Interviewer: The target is 50S ribosomal protein L6 from Neorickettsia: MSRVGESSIDISGLDCSFERSTGVVRFSSGEVSVSHSLPGGIFCEVSAGRIQLSAEDDSMSMLLGLHRSLLNNIACGLRKKFQRRLVLNGVGYKAEVRGRYLILYLGYTHNIKYFIFDAVSITAVKPTELLVESSDKHVLGLVVSDLCSLRRYDPYKGKGIFPSDVVMPRKEAKKK

The starting nanobody, numbered sequentially along its chain, is: EVQLVESGGGLVQAGGSLRLSCVASGITLSDRVLAWYRQPPGNERDWVATISSYSEIYADSVKGRFTVSRDNAKNTLYLQMNSLEPEDTATYYCWDRRREIWGQGTLVTVSS

This is the structural model for those sequences.
Amino acid sequence: MSRVGESSIDISGLDCSFERSTGVVRFSSGEVSVSHSLPGGIFCEVSAGRIQLSAEDDSMSMLLGLHRSLLNNIACGLRKKFQRRLVLNGVGYKAEVRGRYLILYLGYTHNIKYFIFDAVSITAVKPTELLVESSDKHVLGLVVSDLCSLRRYDPYKGKGIFPSDVVMPRKEAKKK
Amino acid sequence: EVQLVESGGGLVQAGGSLRLSCVASGITLSDRVLAWYRQPPGNERDWVATISSYSEIYADSVKGRFTVSRDNAKNTLYLQMNSLEPEDTATYYCWDRRREIWGQGTLVTVSS
Repeated sequence: MSRVGESSIDISGLDCSFERSTGVVRFSSGEVSVSHSLPGGIFCEVSAGRIQLSAEDDSMSMLLGLHRSLLNNIACGLRKKFQRRLVLNGVGYKAEVRGRYLILYLGYTHNIKYFIFDAVSITAVKPTELLVESSDKHVLGLVVSDLCSLRRYDPYKGKGIFPSDVVMPRKEAKKK
Repeated sequence: EVQLVESGGGLVQAGGSLRLSCVASGITLSDRVLAWYRQPPGNERDWVATISSYSEIYADSVKGRFTVSRDNAKNTLYLQMNSLEPEDTATYYCWDRRREIWGQGTLVTVSS
């Protein structure tokens, strides 16, 4: 007997389809398309502005909840972009956007020029704070990792590029 | 040596279809951010589509007509192009974000 998931998922403003023969749910919004494969025995019903999952039997209740959460995350990500704020901490550290490039001044002999490819948006909220956004969480993670690697956080001086929402540890150098 | 090699280009009439392939050597395409770009004759390269492990994103000019996909077992990136228009005439390139490398390109010509 089928078991319906706890609550339907809001997909207002999104296009969504389910292909029963493959088990694939496809979401799209504007230029972005995201697909998710449901395991055998889990089904999706699409109706005006909502989707509902169901399972063939009660043994699948945890799997049903897992996939409901995954689909909900996809729908939320398509309605609002994934984002991360990065801090540039250090004397003279700053960044600015020039055309398709982010120009970073990180205490090296020359500035660093980072290409902002089409799947990501980078805004210099202020010279020491970047907002990185993408509708694709893989792209977001890749770009955030790239930027942080340009000047890794130094716990002895508290300097580097790092996410604003993470408490970065501090260390003191040992006296010799 | 890392290489990307595009193929599948050719001459096609408006309304037709082509499937482009990009075969990688020296790298594994799984879990990478990859893209298709195109360069119309006498113009700059334009973005066409991006694929990641999460989603596919398309330029407005091609959405609904083009589909990007990848076959990890064959280490190959694809671009399925349907409902081709003369404006789609260009050399098409695949691009790998991590290595920042391009293929040599494959020419697509769409005649009216």

Designer: All structures and binding outcomes here are computed predictions, not laboratory measurements.

Interviewer: Does R32Y+S53D+Y58P make this binder stickier to the target?

Designer: No, it is predicted to be far less sticky, with no reliable bound structure. In CDR2, S53 originally hydrogen-bonds to target H138, and Y58 pairs its backbone with target E31, while CDR1's R32 only grazes H138. Proline lacks a backbone NH, which could spoil that pairing, but any of the mutations may contribute. The starting design remains the current lead.

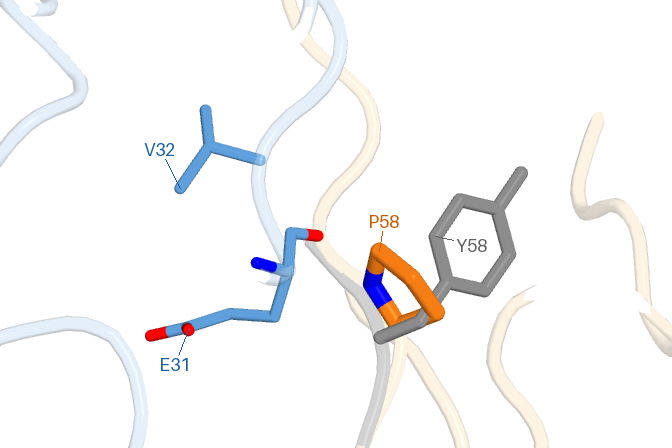
Y58P is overlaid on the earlier pose near target E31 and V32, with the old side chain gray, the new one orange and target residues blue. Each close-up shows one of several predicted models, with close polar atoms joined by dashes; the text follows the consensus of the predictions, so the two can differ.

Interviewer: Does E100Q leave the binder's affinity intact?

Designer: Predicted affinity actually increases. In CDR3, E100 has no stable contact, whereas Q100 rests against target Y114 and hydrogen-bonds to the backbone of target F115. Unlike glutamate, the neutral amide can donate a hydrogen bond, which may explain the fit. Framework Y37 and R45 also gain contacts, although CDR1's V33 loses some. This becomes the current lead.

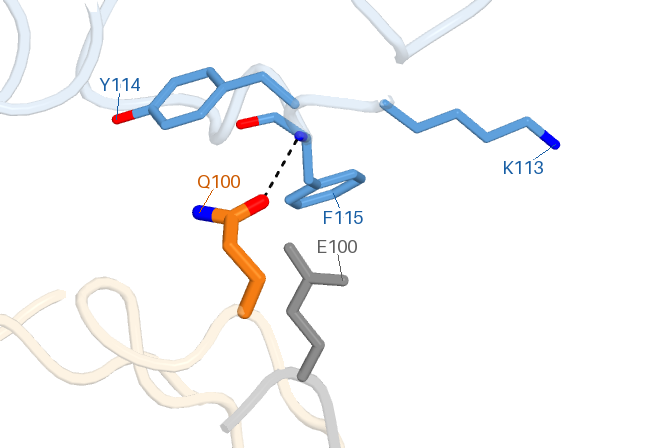
E100Q is shown with target K113, Y114 and F115.

Interviewer: Is the interaction likely to be reinforced by E56H+W95L?

Designer: No, it is likely badly undermined, and no convincing complex emerges. In the current lead, CDR2's E56 pairs backbones with target S35, and CDR3's W95 lies against target F115 and F117. Leucine may be too small to cover those rings, though its effect can't be separated from the histidine's.

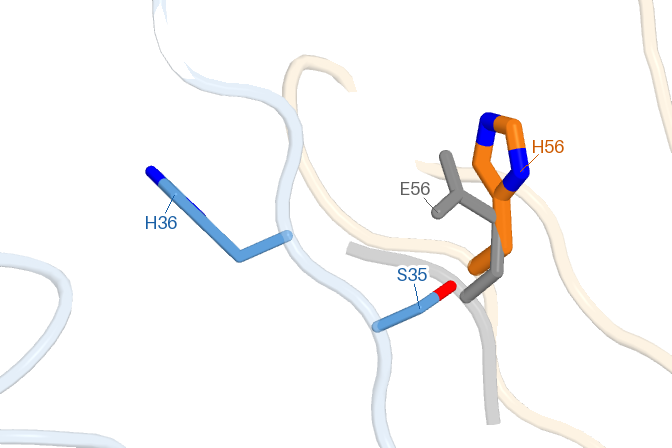
E56H is shown with target S35 and H36.

Interviewer: What happens to binding when the binder carries E56R+R97M?

Designer: It probably deteriorates. R56 keeps the backbone bond to target S35. In CDR3, M97 retains arginine's packing on target F117 and L142 and adds V143, but gives up the salt bridge to target D146. I suspect the extra packing doesn't repay that loss, though R56 may also cost something.

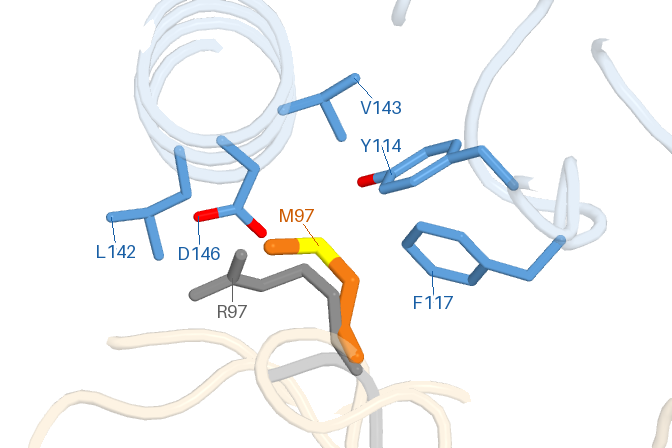
R97M is shown with target Y114, F117, L142, V143 and D146.

Interviewer: Say whether Y58M raises binding.

Designer: It doesn't; it lowers predicted binding. Either side chain allows the backbone pairing this position now makes with target S33, but framework W47 loses contact with target V32. The tyrosine ring may help organize the neighboring surface.

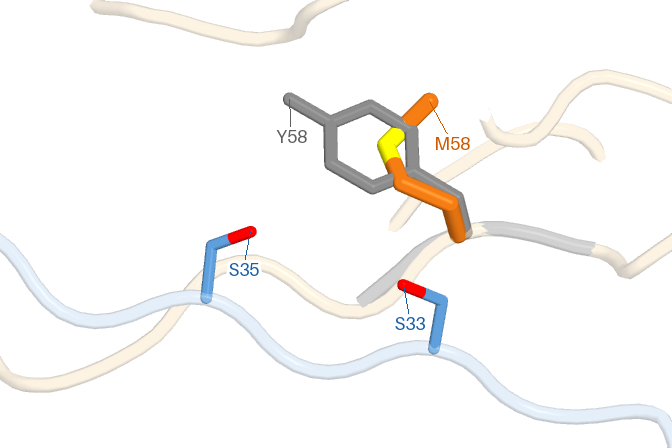
Y58M is shown with target S33 and S35.

Interviewer: After D31G+S55N+E56Q, does the binder bind more or less avidly?

Designer: More avidly, the prediction suggests. In CDR2, S55 hydrogen-bonds to target D136, whereas the longer N55 reaches target V34 and I74 and hydrogen-bonds to H36. Q56 preserves the backbone pairing with target S35, and CDR1 position 31 makes no lasting contact either way. N55 shows the clearest change, but the credit belongs to the set, which joins the current lead.

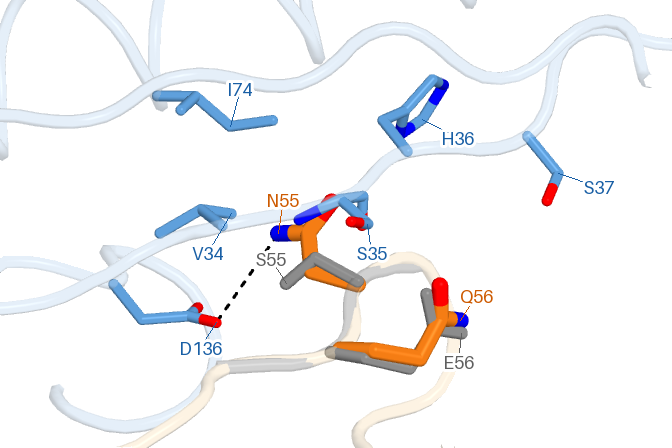
S55N+E56Q is shown with target V34, S35, H36, S37, I74 and D136.

Interviewer: Does R97Q make the binder stickier?

Designer: No, much less sticky in the model, which finds no dependable pose. R97 lays its long side chain against target F117 and L142 and pairs its charge with D146. Glutamine, like methionine earlier, removes that charge with nothing to replace it, a plausible reason for the loss.

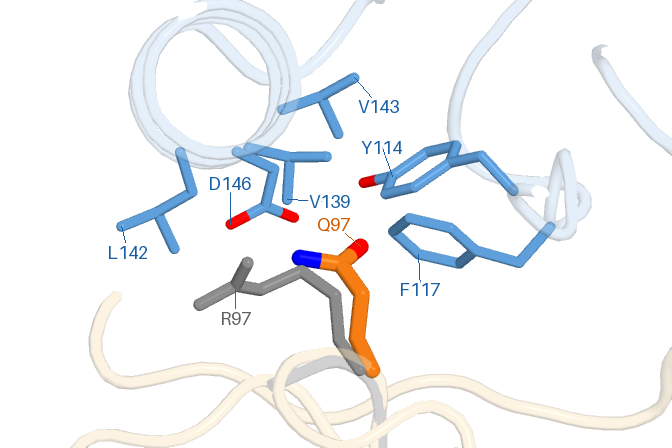
R97Q is overlaid on the earlier pose near target Y114, F117, L142 and D146.

Interviewer: Does Y58L+W95Y+Q100I leave affinity intact?

Designer: No, predicted affinity drops sharply, and the binder's placement becomes uncertain. Isoleucine cannot make Q100's side-chain hydrogen bond to the backbone of target F115. Tyrosine offers target F115 and F117 less surface than W95, and leucine removes the ring at 58, beside target S33. Any of these could matter.

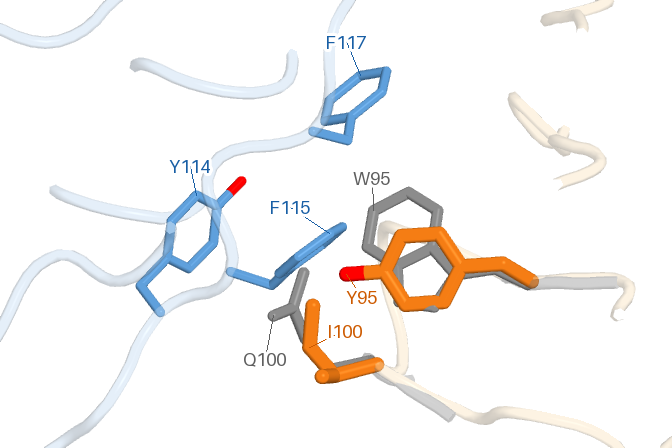
Q100I+W95Y is overlaid on the earlier pose near target Y114, F115 and F117.

Interviewer: Is the interaction likely to be reinforced by V33M+I57R?

Designer: No, likely undermined. In CDR1, M33 extends valine's contact with target F117 to V139 and L142. In CDR2, R57 keeps isoleucine's contact with target V34, adding A119 and a salt bridge to D118. However, binder N55 loses its hold on target H36 and I74. The longer side chains may unsettle CDR2 by more than their new contacts are worth.

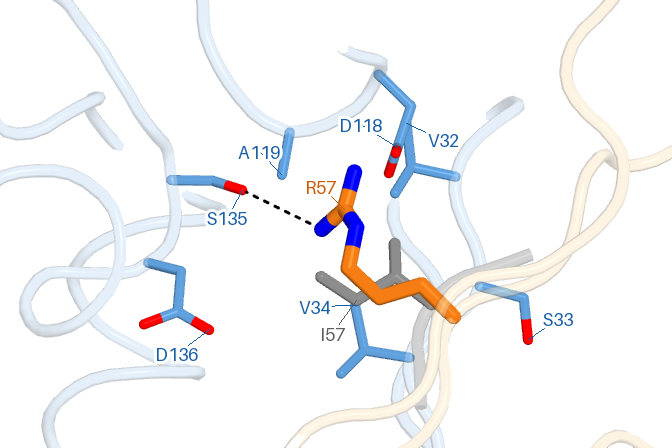
I57R is shown with target V34, D118, A119 and D136.

Interviewer: What happens to binding with Y54F+N55L+I57M?

Designer: It probably deteriorates greatly. These CDR2 mutations keep much of the packing: F54 still meets target L70 and holds the backbone bond to H36, L55 meets V34 and I74, and M57 adds A119. But leucine loses N55's hydrogen bond to target H36 and puts a nonpolar group against D136. That polar mismatch may contribute, though the contacts don't fully explain so large a drop.

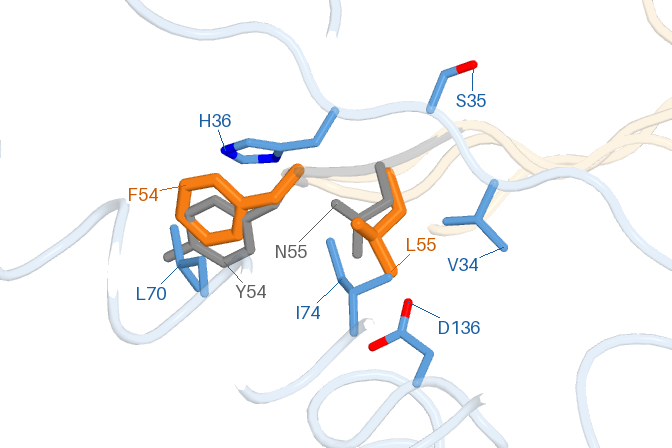
N55L+Y54F is shown with target V34, H36, L70, I74 and D136.

Interviewer: Say whether T50E+S53R+N55D raises binding.

Designer: It doesn't; computed binding falls steeply, with no trustworthy pose. In the current lead's CDR2, T50 merely brushes target F117 and A119, and S53 brushes H138, so larger charged residues may not fit. D55 also swaps the amide that bonds to target H36 for a negative charge near D136, which could repel it.

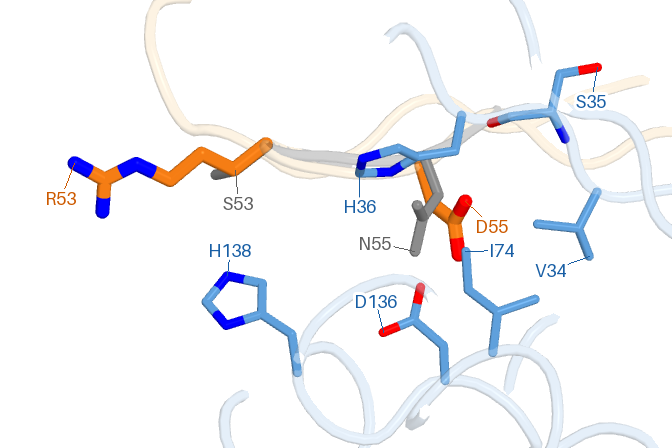
N55D+S53R is overlaid on the earlier pose near target H36, I74, D136 and H138.

Interviewer: After R97N+R98K, does the binder bind more or less avidly?

Designer: More avidly, according to the model. The salt bridge to target D146 passes from R97 to K98, at a CDR3 position that previously had no consistent contact. N97 gives up target L142 but stays against F117 and hydrogen-bonds to Y114. Binder V33, Y37 and I57 gain packing too. This suggests that 97 can lose its charge if a neighbor serves D146. Both mutations join the current lead.

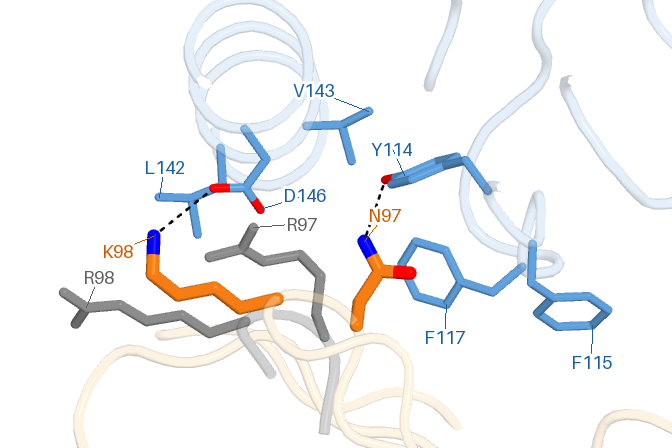
R97N+R98K is shown with target Y114, F117, L142 and D146.

Interviewer: Does W95M make the binder stickier?

Designer: No, it is predicted to be less sticky. Tryptophan spans target F115 and F117, while methionine reaches only F115. As a lone mutation, this supports the idea that the patch prefers a broad aromatic face.

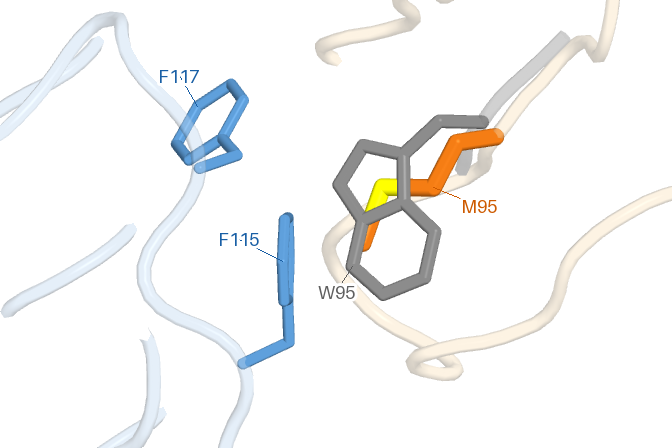
W95M is shown with target F115 and F117.

Interviewer: Does S52Y+N55F+K98N leave affinity intact?

Designer: No, expected affinity plunges, and no credible complex forms. In the current lead, S52 and N55 both hydrogen-bond to target D136, and N55 also bonds to H36. Bulky rings could crowd that part of CDR2, while N98 removes the charge facing target D146. Their separate costs are unknown.

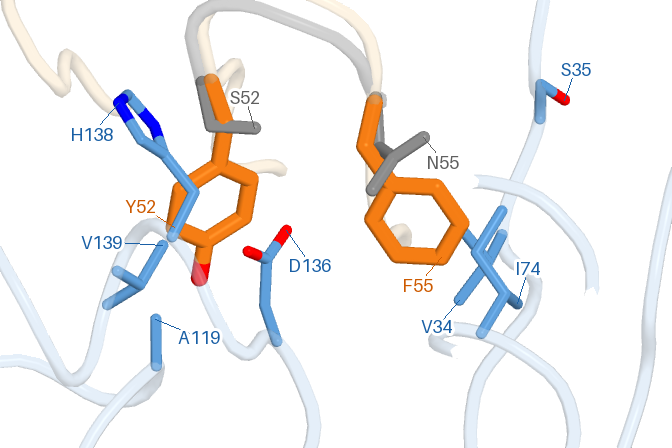
N55F+S52Y is overlaid on the earlier pose near target V34, I74, D136 and H138.

Interviewer: Is the interaction likely to be reinforced by N97G+K98R?

Designer: No, likely severely undermined, with the pose left unresolved. Glycine removes the side chain that meets target Y114 and F117, and may loosen CDR3. Arginine keeps K98's charge, but the earlier designs with R98 show no steady contact from it, so it may not substitute at target D146.

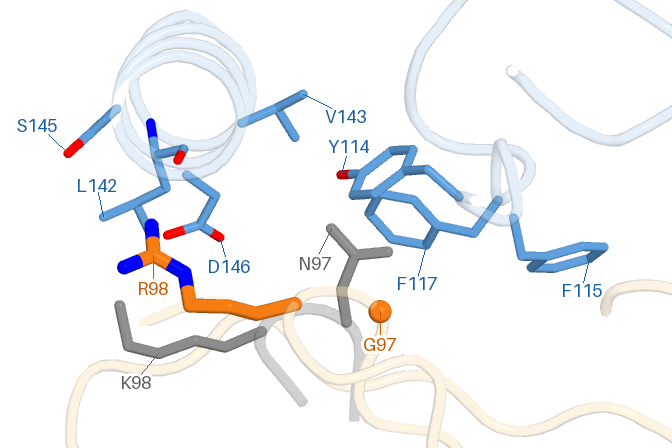
N97G+K98R is overlaid on the earlier pose near target Y114, F117 and D146.

Interviewer: What happens to binding with N55H+I57Y+W95I?

Designer: It probably deteriorates considerably. H55 keeps the hydrogen bond to target H36 but loses the one to D136, which Y57 now bonds to. I95 reaches target F117 but not F115. Despite some gains elsewhere, binder Y37 lets go of target D118, and Y54 loses its backbone bond to target H36. The combination seems to disturb both sides of the interface.

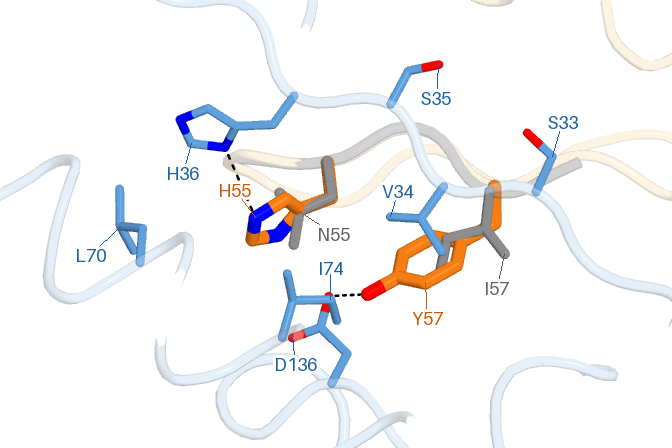
N55H+I57Y is shown with target V34, H36, I74 and D136.

Interviewer: Which design comes out best overall?

Designer: The one carrying D31G+S55N+E56Q+R97N+R98K+E100Q. It is predicted to bind far better than the start, with a confidently modelled interface. Its sequence is: EVQLVESGGGLVQAGGSLRLSCVASGITLSGRVLAWYRQPPGNERDWVATISSYNQIYADSVKGRFTVSRDNAKNTLYLQMNSLEPEDTATYYCWDNKRQIWGQGTLVTVSS

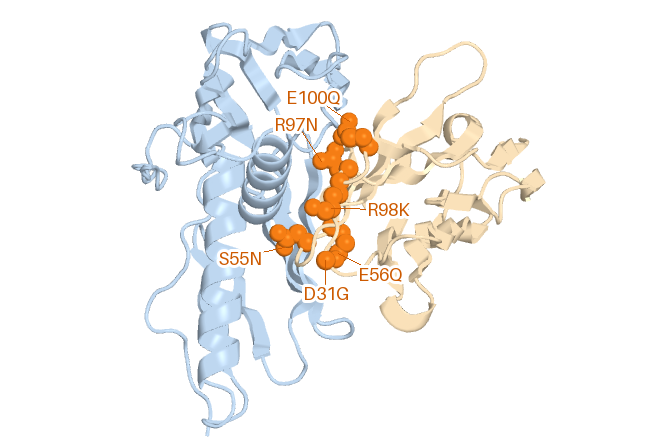
The final complex shows the target in pale blue, the binder in pale orange and side chains differing from the start as orange spheres.

Interviewer: What does this target want from a binder?

Designer: The predictions favor a CDR2 that pairs its backbone with the target strand from S33 to H36, through binder Y54, Q56 and Y58, with tyrosine preferred over methionine at 58. Compact polar residues, S52 and N55, suit target D136 and H36, while binder I57 covers target V34.

Around target Y114, F115 and F117, they favor tryptophan at binder 95 and neutral amides at 97 and 100, with lysine at 98 pairing with target D146. Framework Y37 and W47 add contact with target D118.

They disfavor shrinking W95 or leaving target D146 without a positive partner. Bulky, nonpolar or acidic replacements for binder N55 also fare poorly, although only tested alongside other mutations. Extra packing is a poor guide here when it comes at the expense of existing hydrogen bonds or salt bridges.